# Substitutions in a minibinder against a glyoxalase superfamily protein

A leucine on a target loop, surrounded by side chains from two binder helices, was the landmark of this site. Near it lay a phenylalanine and a proline, with charged and polar residues around them. The target was an Actinomycetota protein of the glyoxalase/bleomycin resistance protein/dioxygenase superfamily, and the starting design was a helical minibinder of 92 residues.

Target sequence: MENEDLFTCIDHVAYACPDADEAAKFYIETFGWHEIHREENPEQGILEIMMAPAAELTPDMTQVQMISPISETSTTAKWLEQHNGRAGLHHMAWRVDDIDAVSATLRERGVRLLYDEPKIGTGGNRINFMHPKSGRGVLIELTQYPKNA

Starting binder: SEEEEKLIEEMIELIKQLMEEFKGPNNAREQIVLKAALKVVKDEGIASLGDKNPLKKGAVKAVAEEVIFMLMTSSDTEEAMEIIDKLFDYLQ

All structures and outcomes here were computed, and none was confirmed by experiment. Each variant was made from the best design so far, the incumbent, and compared with it.

1. The binder bearing K61R+F88V was predicted to hold the target far more weakly than the starting design did. Binder Lys61 had formed a salt bridge with target Asp116, while binder Phe88, on helix 4, had rested against target Arg112, Leu113, Leu114 and His131. Valine probably could not fill the ring's place, but the variant had no reliable placement, and neither substitution was tested alone.

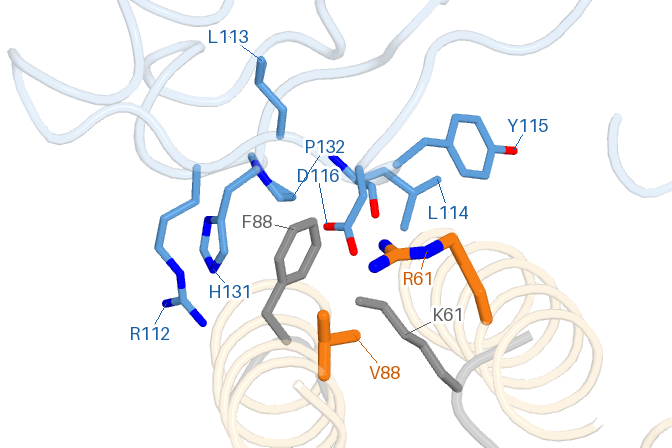
K61R+F88V beside target Arg112, Leu114, Asp116 and His131, with old side chains gray, new ones orange and target residues blue. Only one of the repeated predictions is pictured each time, with dashes for its possible hydrogen bonds; the discussion ignores those that don't recur across predictions.

2. With T73I+S75I, binding would probably have been compromised. Binder Thr73, at the end of helix 3, had hydrogen-bonded to target Thr75, and binder Ser75, in the next loop, to target Gln82. Isoleucine lacks a hydroxyl for either bond, but the model was too uncertain to show which change mattered.

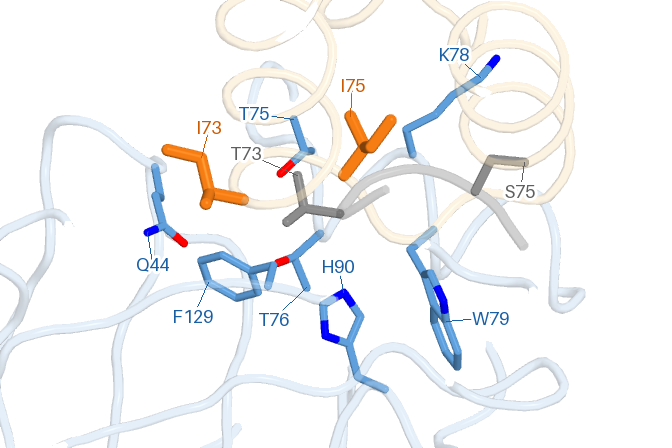
T73I+S75I near target Thr75, Lys78, Trp79 and His90.

3. When the binder carried K61Y+E65L+F88M, its predicted affinity fell steeply. The substitutions removed the charge paired with target Asp116, the helix 3 glutamate lying against target Leu114 and Tyr115, and the ring of binder Phe88. No dependable complex emerged. As in the first variant, positions 61 and 88 changed together, so either could have been responsible.

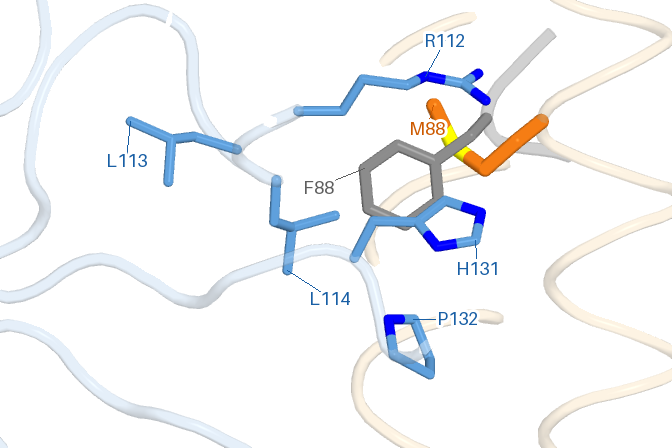
F88M among target Arg112, Leu113, Leu114 and His131.

4. The binder bearing E21K+T73I was predicted to stick better than the incumbent, and replaced it. Binder Ile73 gave up the hydrogen bond to target Thr75 but kept its backbone bond to target His90, and nestled against target Gln44, Thr75 and His90. Binder Asn26 and Asn27 gained contacts with target Lys78, while binder Ser74 lost one. Position 21, on helix 1, made no lasting contact before or after, so fuller packing at 73 was the likelier, though unproven, cause. In hindsight, this cast suspicion on S75I in the second variant.

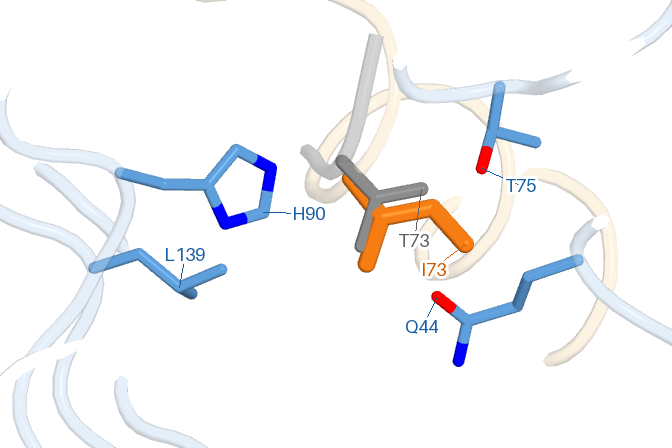
T73I with target Gln44, Thr75, His90 and Leu139.

5. With T77L, binding would probably have been improved, and this variant became the incumbent. Binder Thr77, at the start of helix 4, had only grazed target Gln82, whereas leucine reached target Pro132, Val138 and Leu139. The adjoining binder loop traded its hydrogen bonds to target Gln82 and His83 for other contacts with them. Since this substitution came alone, the gain was its own, plausibly from burying a hydrophobic patch.

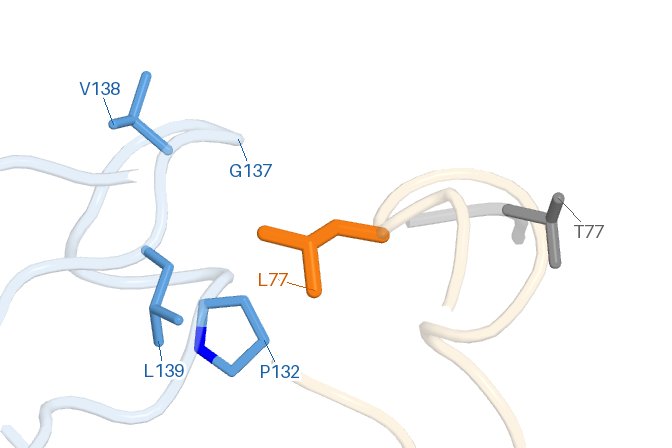
T77L beside target Pro132, Gly137, Val138 and Leu139.

6. When the binder carried E30D+I83E, its computed affinity dropped sharply, and its position became uncertain. Binder Glu30, on helix 2, had leaned on target Lys78, which the shorter aspartate might have reached poorly. Binder Ile83 had no persistent target contact, so any harm from a charge there may have come through the binder's own fold.

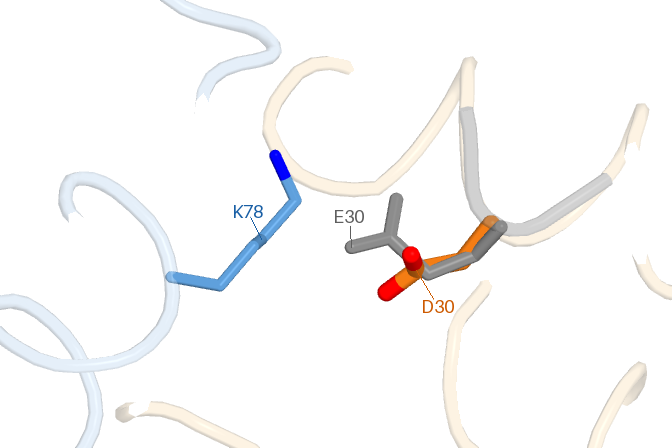
E30D and target Lys78.

7. The binder bearing R29S+I68M was predicted to stick far less well than the incumbent. Binder Arg29, on helix 2, had hydrogen-bonded to the backbone of target Pro42, Glu43 and Thr73, and binder Ile68, on helix 3, had touched target Leu114. Serine was probably too short for those bonds, although without a trustworthy complex the methionine could not be cleared.

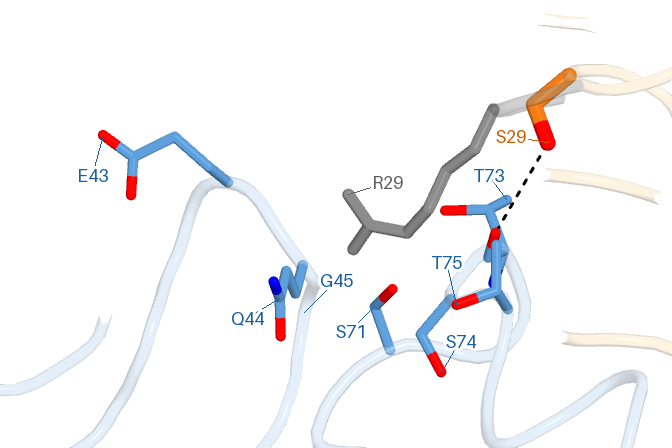
R29S near target Glu43, Gln44 and Thr73.

8. With E30K+F69D+L77K, binding would probably have been severely compromised. The variant could not be placed reliably, but chemistry suggested a cost for each change. Binder Lys30 put a like charge near target Lys78, binder Asp69 replaced a ring that had covered target Leu114 and Phe129, and binder Lys77 brought charge to the nonpolar patch around target Val138.

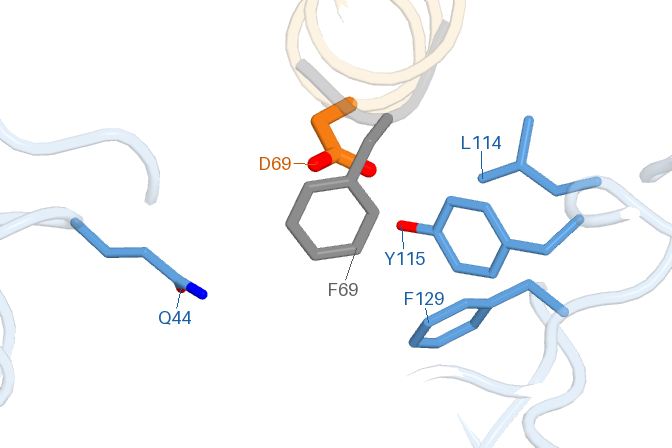
F69D near target Leu114, Tyr115 and Phe129.

9. When the binder carried M72V+L77V+D89W, its expected affinity fell a long way, leaving no credible arrangement to inspect. Binder Met72, on helix 3, had contacted target Phe129, Pro132 and Leu139, sharing a patch with binder Leu77. Valines may have left gaps there, and tryptophan could not preserve the salt bridge from binder Asp89 to target Arg112.

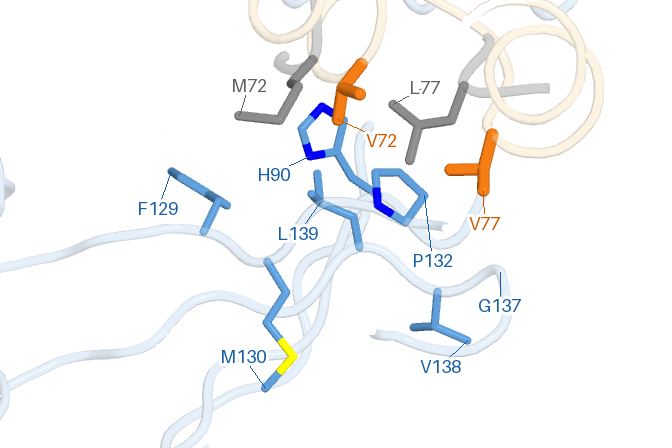
M72V+L77V with target Phe129, Pro132, Val138 and Leu139.

10. The binder bearing E65Q+F69Y+D76P was predicted to hold on better than the incumbent, and all three substitutions were carried forward. Binder Gln65 kept its packing and added a hydrogen bond to the backbone of target Leu114; an amide can donate such a bond, unlike a carboxylate. Binder Tyr69 stayed on target Phe129 but left Leu114. Binder Pro76 exchanged a backbone bond to target Gln82 for broader packing across target Trp79, Gln82 and His83. Elsewhere, binder Lys21 bonded to target Gln82, and binder Glu30 formed a salt bridge with target Lys78. No single substitution could be credited.

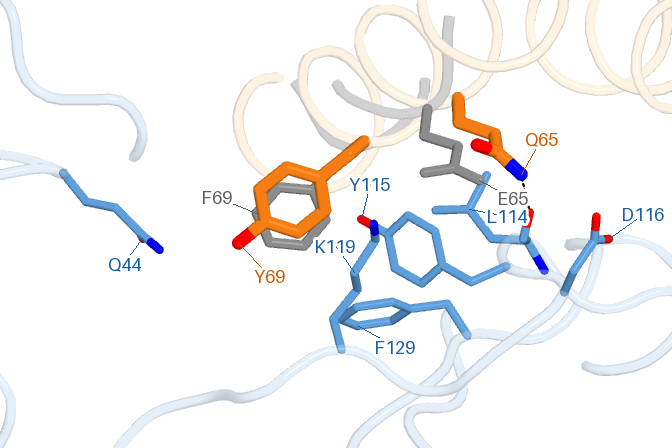
E65Q+F69Y beside target Leu114, Tyr115 and Phe129.

11. With N26L, binding would probably have been greatly weakened. Binder Asn26, in the loop after helix 1, had hydrogen-bonded to target Glu72 and, through its backbone, to target Lys78. Leucine merely brushed target Thr73 and Lys78, and binder Asn27 lost its contact too. Binder Pro25 picked up some of these interactions, apparently without making up for the missing amide.

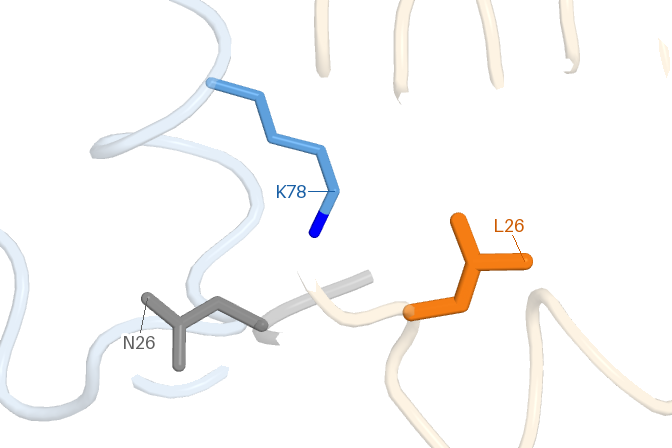
N26L and target Lys78.

12. When the binder carried P25I+N26L+S75I, its predicted affinity fell. Binder Ile25 gained a backbone hydrogen bond to target Lys78, but binder Leu26 again made only glancing contact. Binder Ile75 lost the bond to target Gln82 that serine had by then regained, and scarcely reached target Trp79. Lost polar contacts in both loops plausibly explained the decline.

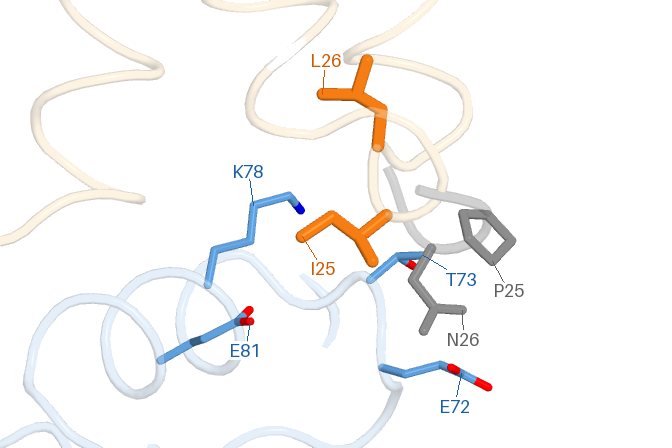
P25I+N26L near target Glu72, Thr73 and Lys78.

13. The binder bearing R29K was predicted to stick about as well as the incumbent, which stayed in place. Lysine kept the hydrogen bond to the backbone of target Glu43 and lost the one to target Thr73, but also avoided arginine's close approach to the positive target Lys78. These effects may have cancelled.

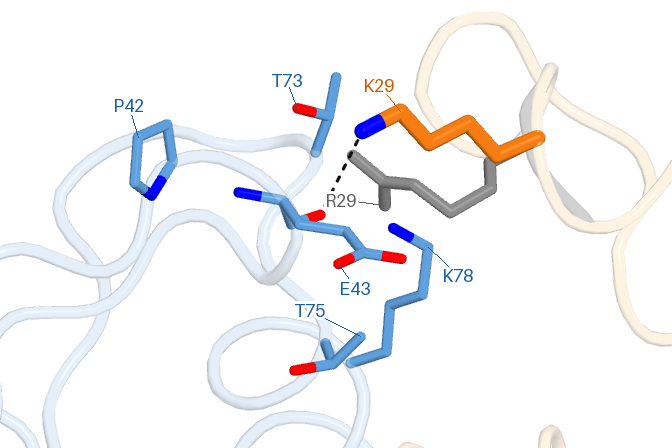
R29K with target Glu43, Thr73 and Lys78.

14. With N26L+R29K+M81E, binding would probably have suffered. Binder Lys29 formed a salt bridge with target Glu43, and binder Glu81, on helix 4, lay against target Pro132 as methionine had. Binder Leu26 once more lacked the bonds to target Glu72 and Lys78, and its effect when tested alone made it the leading suspect.

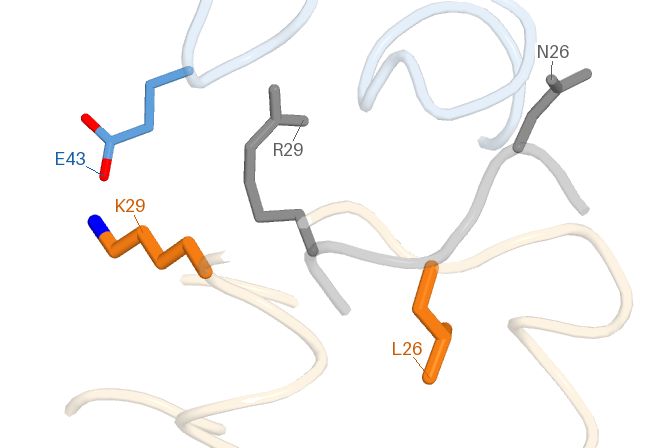
N26L+R29K and target Glu43.

15. When the binder carried E30W+M72Y+E79N, its modelled affinity plunged, and no convincing complex was found. Tryptophan removed the salt bridge to target Lys78, and a rigid tyrosine may not have fitted where methionine had met target Phe129 and Leu139. Binder Glu79 had hardly touched target Gln82, so contacts said little about its replacement.

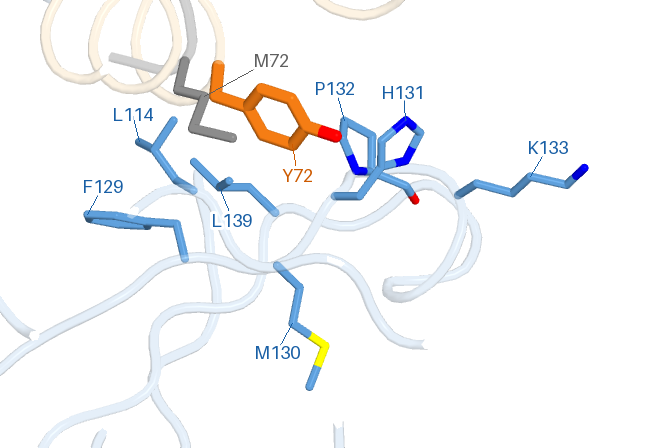
M72Y among target Phe129, Pro132 and Leu139.

The best design overall was variant 10, carrying E21K+E65Q+F69Y+T73I+D76P+L77 in place of threonine. It was predicted to bind far better than the start, with a confidently modelled interface.

Final binder: SEEEEKLIEEMIELIKQLMEKFKGPNNAREQIVLKAALKVVKDEGIASLGDKNPLKKGAVKAVAQEVIYMLMISSPLEEAMEIIDKLFDYLQ

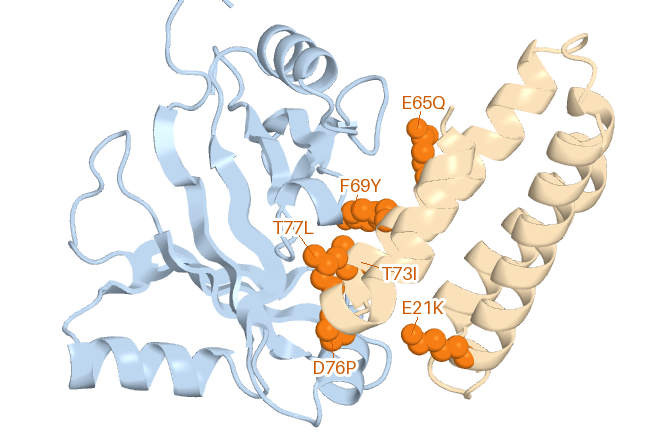
The final complex, with the target pale blue, the binder pale orange and the substituted side chains as orange spheres.

The predictions favored a largely nonpolar core from binder helices 3 and 4: Ile68 and Phe88 on target Leu114, an aromatic ring at 69 and a flexible Met72 on target Phe129, Ile73 against target Thr75, and Leu77 on the patch around target Pro132. Binder Pro76 extended this packing to target Trp79.

Around that core, they favored specific polar partners: binder Asn26 for target Glu72, arginine or lysine at 29 for the backbone of target Glu43, binder Gln65 for the backbone of target Leu114, and binder Ser75 for target Gln82. Salt bridges joined binder Glu30 to target Lys78, binder Lys61 to target Asp116, and binder Asp85 and Asp89 to target Arg112. The predictions disfavored leucine at 26 and variants that shrank core side chains or put charges at 69 and 77. Only positions 26, 29 and 77 were changed alone, so the other preferences remained more tentative.